Q: The target is a NUDIX hydrolase from Bacillales: MITKIGAAIINEGKLLVVSKKKHPDQYMLPGGKPENGENEIGTLKRELFEELQIEVTSHEKLGTYRTTSMFDDEELHLTVYLTEIEGQPTPSSEIDAFQWISIEDEEACADFGSGIRHFTLPLLRERMSS

The starting minibinder is: QSPEALLRFLRRQLPTLGEYAPGAGRGSAVRIDYEFARAAEEALREGRASEETLEAARRLMRSFENV

The predicted pose of the binder on its target:
């Protein structure tokens, strides 16, 4: 089973998404896999600092997206945290770029990961109820 | 990605899409992707997938690479 932690960071109705240097045309939530016995919050804080040079000031677990890894038949779990931050996102380490994408506008961009398209955006839209 | 690989991918991910599609609003990306995946699986299985269908299936496949 593959475990990932992702951050849903929102500013003025837009969600922060990042691309990595290895695959600059594929966008995903900032975050990553737990290391060295980290719990989920420890992973969240470490990855956001390493990837974007930002500090977590609050977090709320939104849920866990469950799918199958494309490259093998292993289960993949992405746990997403609604995350408030301090600092300006500054790509570093393996991050190529970031974008702020509109949560409410229905733009089907296949370059967004399935965790964004199929789980995170629908969930955020529901929470942001009109 | 060969047609055979795309067919295996679609069959593998249809349960996930079917899990999340009903809870999403009509016209949402997950419902659109689910309906596309069902149609593409049929077309690939029957050997009649267009080049546009193959390309769209490859793009869908890429969205599952890094979630």
């Amino acid at each position: 089973m593959i475990t990932k932690i992702g951050a849903a960071i929102i500013n003025e109705g837009k969600l922060l998404v990042v691309s990595k240097k290895k695959h600059p045309d594929q966008y995903m939530l900032p975050g990553g896999k737990p290391e060295n016995g980290e719990n989920e919050i420890g992973t969240l804080k470490r990855e956001l600092f390493e990837e974007l040079q930002i500090e977590v000031t609050s977090h709320e677990k939104l849920g866990t997206y469950r799918t199958t890894s494309m490259f093998d038949d292993e289960e993949l779990h992405l746990t997403v945290y609604l995350t408030e931050i301090e600092g300006q996102p500054t790509p570093s380490s393996e991050i190529d770029a970031f974008q702020w994408i509109s949560i409410e506008d229905e733009e089907a961009c296949a370059d967004f990961g399935s965790g964004i398209r199929h789980f995170t955006l629908p969930l955020l839209r529901e929470r942001m109820s009109s | 990605q060969s047609p055979e690989a795309l067919l295996r991918f679609l069959r593998r991910q249809l349960p996930t899409l079917g899990e999340y599609a009903p809870g999403a609003g009509r016209g949402s990306a997950v419902r659109i992707d689910y309906e596309f995946a069902r149609a593409a699986e049929e077309a690939l299985r029957e050997g009649r997938a267009s080049e546009e269908t193959l390309e769209a299936a490859r793009r869908l496949m890429r969205s599952f690479e890094n979630v």

A: All structures and binding outcomes here are computed predictions, not experimental measurements.

Q: Should the replacement R59N in the binder be avoided?

A: Not necessarily; it is predicted to be neutral. In helix 3, R59 forms a salt bridge with target D111, whereas asparagine rests against target A110. That charge pair seems dispensable, and the starting design remains the current lead.

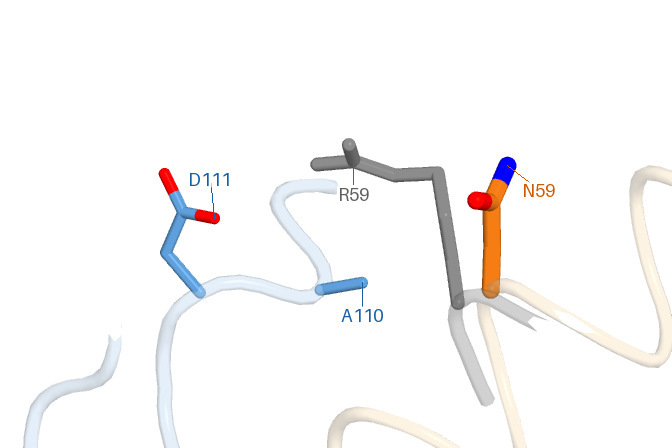
R59N is shown with the old side chain in gray, the new one in orange, and target A110 and D111 in blue. Throughout, dashed lines are the polar contacts of just the one model drawn; the text goes by what most predictions agree on, which may be fewer bonds.

Q: Assess whether E65Q damages binding to the target.

A: It doesn't; predicted binding is stable. Glutamate and glutamine at this helix 3 position both lie against target M70 and F71, suggesting that the charge matters little. E65 stays.

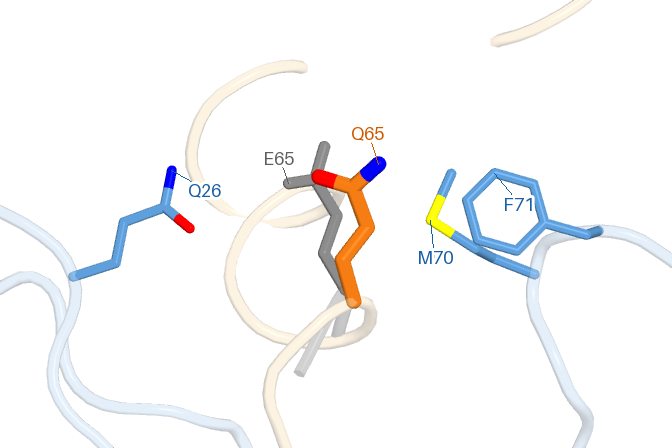
E65Q is shown with target Q26, M70 and F71.

Q: Would I32R make the binder better?

A: Probably, yes; modelled binding improves. Isoleucine in helix 2 has no lasting contact with the target, while arginine hydrogen-bonds to the backbone of target E106. Its long, polar side chain plausibly extends the interface toward this acidic stretch. I32R joins the current lead.

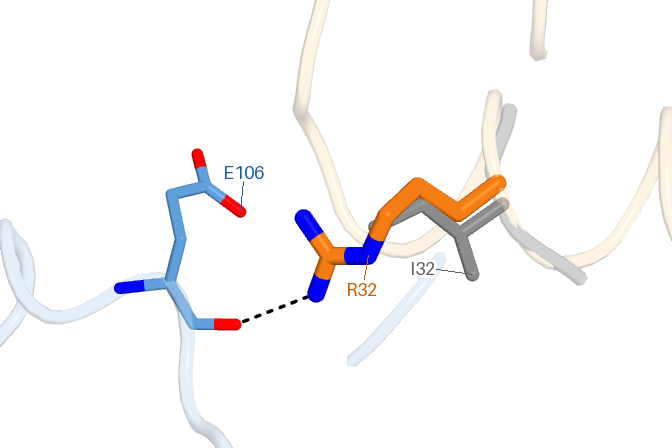
I32R is shown with target E106.

Q: Should G23Q be avoided?

A: Not necessarily; the prediction is about the same. Neither glycine nor glutamine at this helix 1 position engages the target steadily, and the replacement is not kept.

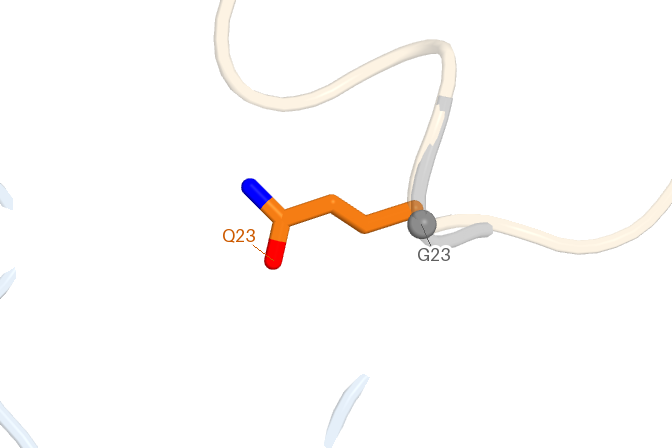
G23Q is shown, with no target residue close enough to draw.

Q: Assess whether L60M damages binding.

A: It does; predicted binding suffers. L60 in helix 3 only grazes target H118, and methionine holds no steady contact. Binder E65 also loses a hydrogen bond to target Q26 while gaining contact with target M70. Leucine's branched shape may help position the helix, so the effect could be indirect. L60 stays.

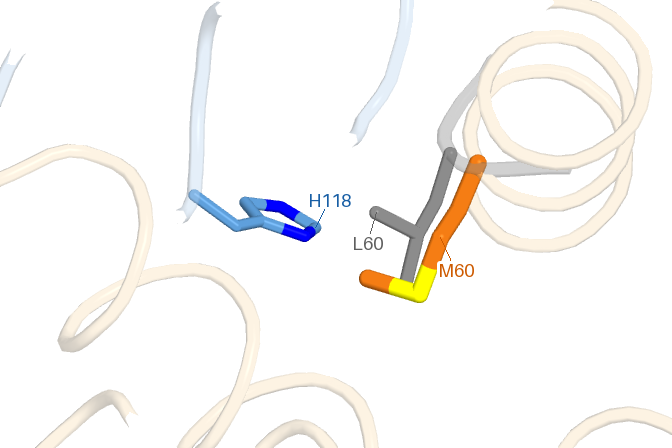
L60M is shown with target H118.

Q: Would S63L make the binder better?

A: Probably, yes; binding is expected to improve. Serine in helix 3 hydrogen-bonds to target R117 and to the backbone of target A110 and F112. Leucine gives those up, but keeps the backbone-to-backbone bond with target S114 and packs against that residue.

Elsewhere, binder A29 settles against target R117 and binder E65 against target M70, although binder R32 comes near the like-charged R117. The added packing seems to outweigh the lost hydrogen bonds, for which water can often substitute. The current lead now carries I32R and S63L.

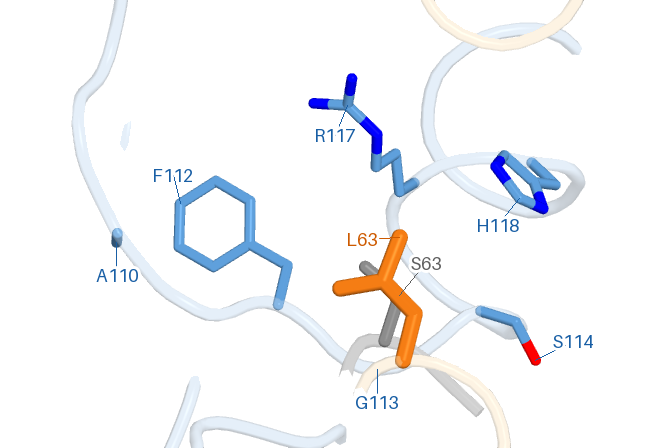
S63L is shown with target A110, F112, S114 and R117.

Q: Should Q13N be avoided?

A: Yes, predicted binding drops. From helix 1, Q13 hydrogen-bonds to target T67 and the backbone of target T68. Asparagine offers the same amide on a side chain one carbon shorter and only brushes them, so reach appears to matter. Q13 stays.

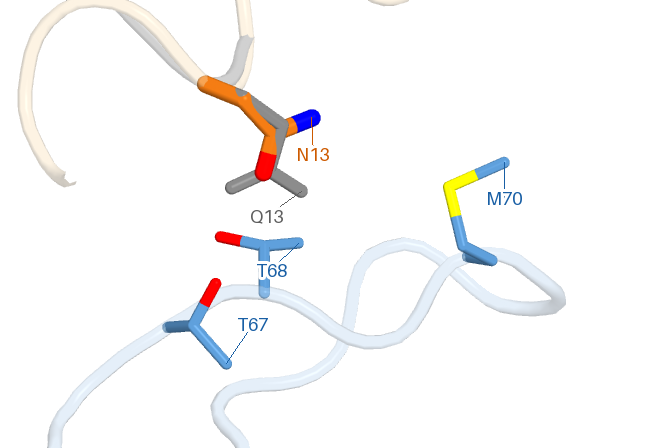
Q13N is shown with target T67, T68 and M70.

Q: Assess whether E65P damages binding.

A: It does; modelled binding suffers badly. Glutamate's packing against target M70 and F71 gives way to a faint contact with target L76, and binder N66 comes off target M28. Since glutamine is tolerated here, the likelier cause is proline's rigid ring and missing backbone NH distorting the end of helix 3, rather than the lost charge. E65 stays.

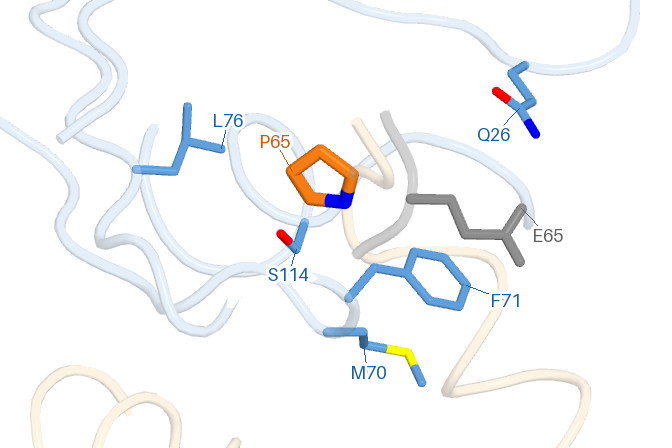
E65P is shown with target M70, F71 and L76.

Q: Would L17R make the binder better?

A: Probably not; it looks far worse in the prediction. L17 in helix 1 sits against target H118, while arginine finds no steady partner. Contacts also shift elsewhere: binder T16 leaves target Y65 and T67, and binder M61 and L63 gain contacts. A charged group is probably a poor substitute for a nonpolar surface against this ring. L17 stays.

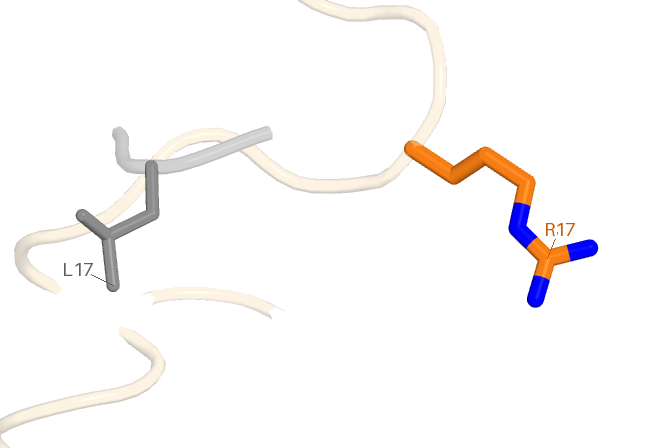
L17R is shown with the old binder laid onto the new pose and no target residue close enough to draw.

Q: Should F64R be avoided?

A: Yes, computed binding drops. F64 in helix 3 nestles against target M70, S114 and H118. Arginine packs against and hydrogen-bonds to target Y65 and H118, with backbone hydrogen bonds involving target T67 and S114. Among other shifts, binder Q13 loses its bond to target T68. The new polar contacts apparently cannot replace the fit of the aromatic ring, and F64 stays.

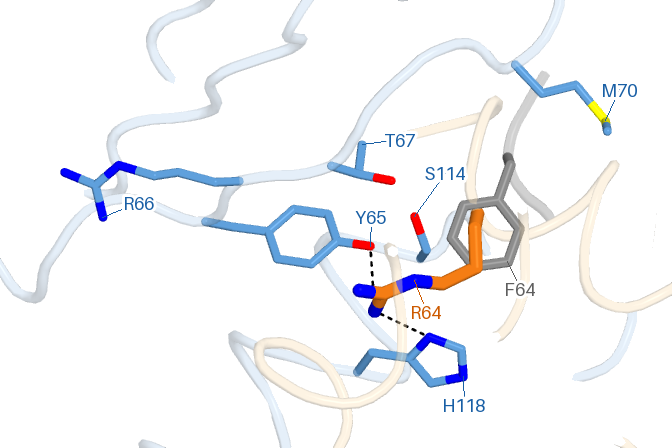
F64R is shown with target Y65, T67, M70, S114 and H118.

Q: Assess whether D33L damages binding.

A: It does; predicted binding falls sharply. D33 in helix 2 forms a salt bridge with target R117, and both touches and hydrogen-bonds to target H118. Leucine can make neither polar interaction, which may explain the loss, but the variant cannot be placed reliably on the target. D33 stays.

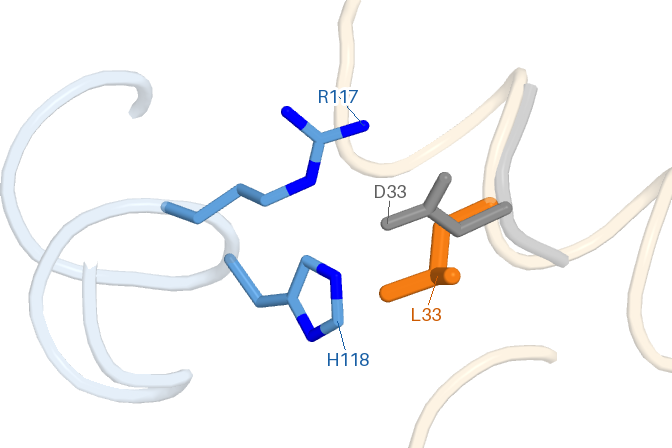
D33L is shown laid onto the earlier design's pose, with target R117 and H118.

Q: Would F64D make the binder better?

A: Probably not; modelled binding looks worse. Aspartate hydrogen-bonds to target S114 but gives up the ring's packing, and binder L63 loses its backbone bond to S114. A salt bridge from binder R59 to target D111 is among the gains, which do not compensate. With either charge faring worse, position 64 seems to need a bulky nonpolar group. F64 stays.

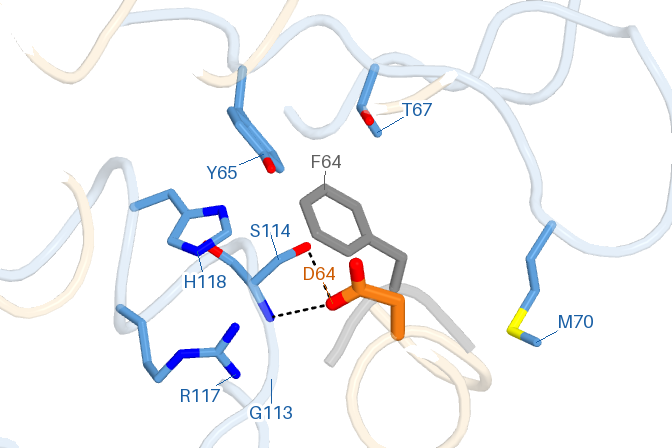
F64D is shown with target M70, S114 and H118.

Q: Should R62K be avoided?

A: Not necessarily; it is expected to be neutral. In the current lead, R62 in helix 3 forms a salt bridge with target D25. Lysine merely skims target Q26, and binder E65 loses contact with target F71. Neither lost contact seems essential, and the lead is unchanged.

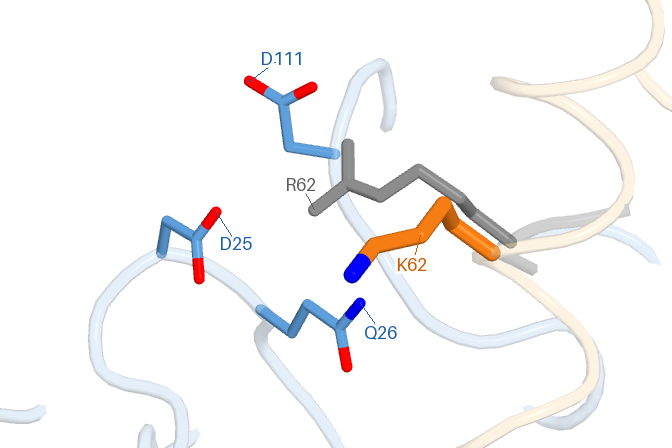
R62K is shown with target D25, Q26 and D111.

Q: Assess whether P22A damages binding.

A: It doesn't; predicted binding improves. Neither residue at this helix 1 position has a steady target contact. Binder T16 even loses its packing against target Y65 and T67, as does binder E65 against target M70, so the contacts do not explain the gain. Alanine may simply suit the helix better than proline. P22A joins I32R and S63L in the current lead.

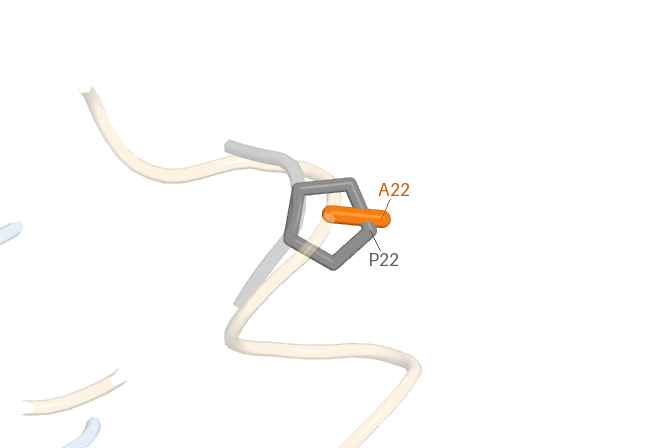
P22A is shown, with no target residue near enough to draw.

Q: Would G23Q make the binder better, now that it sits beside A22?

A: Probably not; the prediction looks unchanged. As in the earlier round, neither residue holds a contact with the target, and G23 stays.

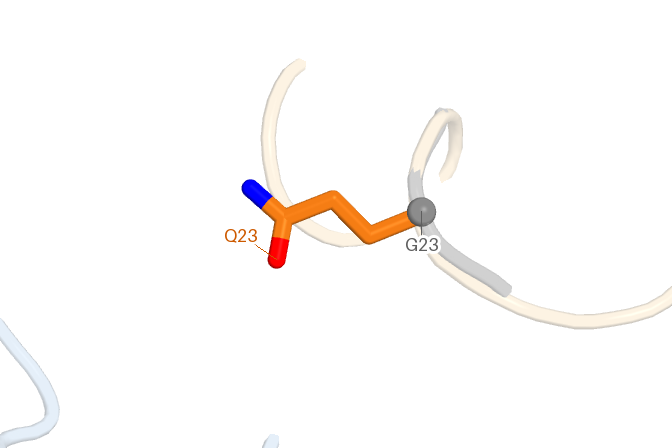
G23Q is shown, with no target residue within drawing range.

Q: Should Y20S be avoided?

A: Yes, predicted binding drops steeply. Y20 in helix 1 lies against target Y65 and F119 and hydrogen-bonds to the backbone of target R66. Serine makes only glancing contact with target Y65 and H118. It keeps a hydroxyl, but presumably lacks the reach and broad surface that this aromatic patch favors. Y20 stays.

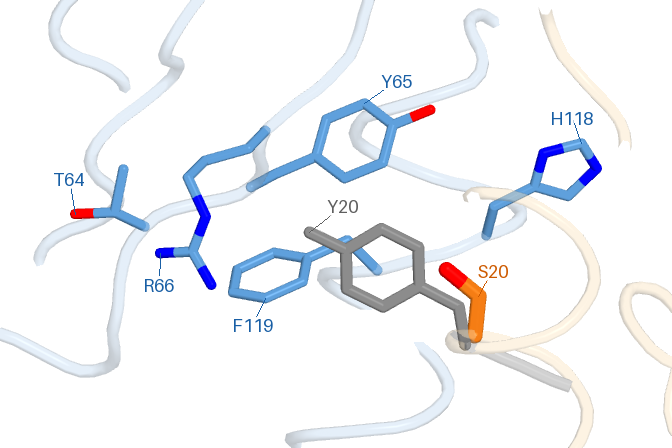
Y20S is shown with target Y65, R66, H118 and F119.

Q: Assess whether R26P damages binding.

A: It doesn't; computed binding is stable. This binder position lies in a loop, where proline is often easier to accommodate, and neither residue steadily meets the target. The replacement is not carried forward.

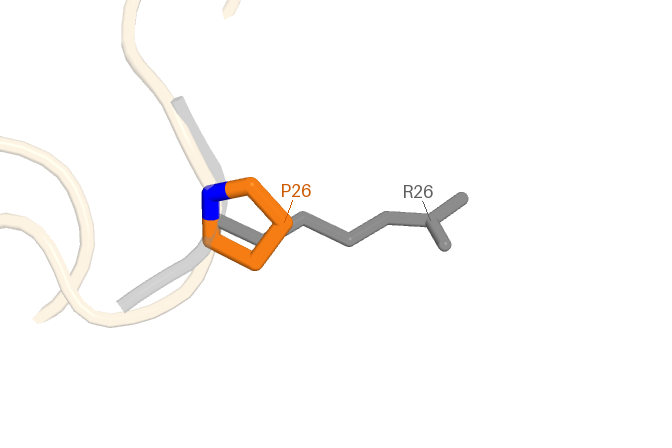
R26P is shown, with no target residue close enough to draw.

Q: Would D33R make the binder better?

A: Probably not; it is predicted to be far worse. Aspartate's partners are target R117 and H118, and arginine would bring a positive charge beside R117, though the variant's placement is too uncertain to assign contacts. Since uncharged leucine also fares badly, losing the small acidic side chain is the likely common cause. D33 stays.

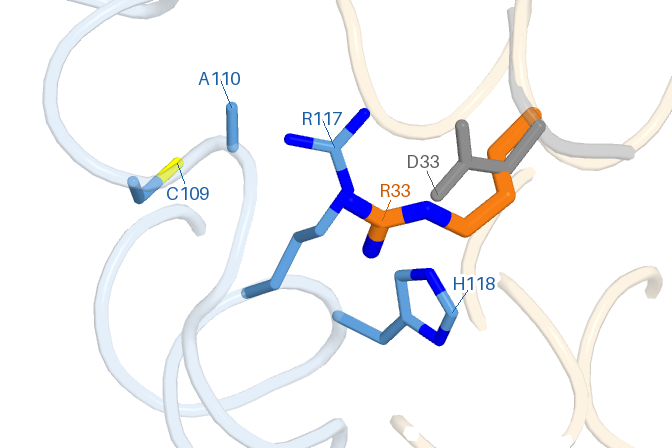
D33R is shown laid onto the earlier design's pose, with target C109, A110, R117 and H118.

Q: Which design comes out best overall?

A: The one carrying P22A, I32R and S63L, which is predicted to bind far better than the start and has a confidently modelled interface. Its sequence is: QSPEALLRFLRRQLPTLGEYAAGAGRGSAVRRDYEFARAAEEALREGRASEETLEAARRLMRLFENV

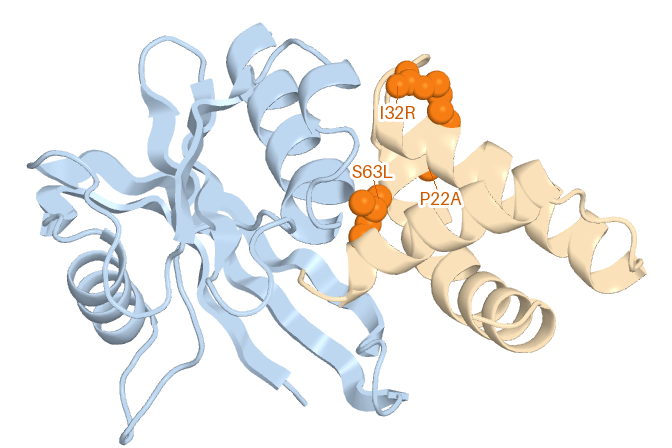
The final complex shows the target in pale blue and the binder in pale orange, with the side chains from P22A, I32R and S63L as orange spheres.

Q: What does this target want from a binder?

A: The predictions favor nonpolar packing around target H118, supplied by binder L17 and F64, and a small acidic side chain at binder position 33 to engage target R117 and H118. They favor an aromatic Y20 against target Y65 and F119, and the reach of Q13 to target T67 and T68. Binder R12, N66 and V67 also contact the target, though no round tests them.

Predicted gains come from leucine at 63 against target S114, alanine at 22 within helix 1, and arginine at 32, which forms a salt bridge with target E107 in the final model. The binder's salt bridges from 59 and 62 appear optional.

The predictions argue against arginine at 17, either charge at 64, shorter side chains at 13 or 20, methionine at 60, proline at 65, and giving up the aspartate at 33.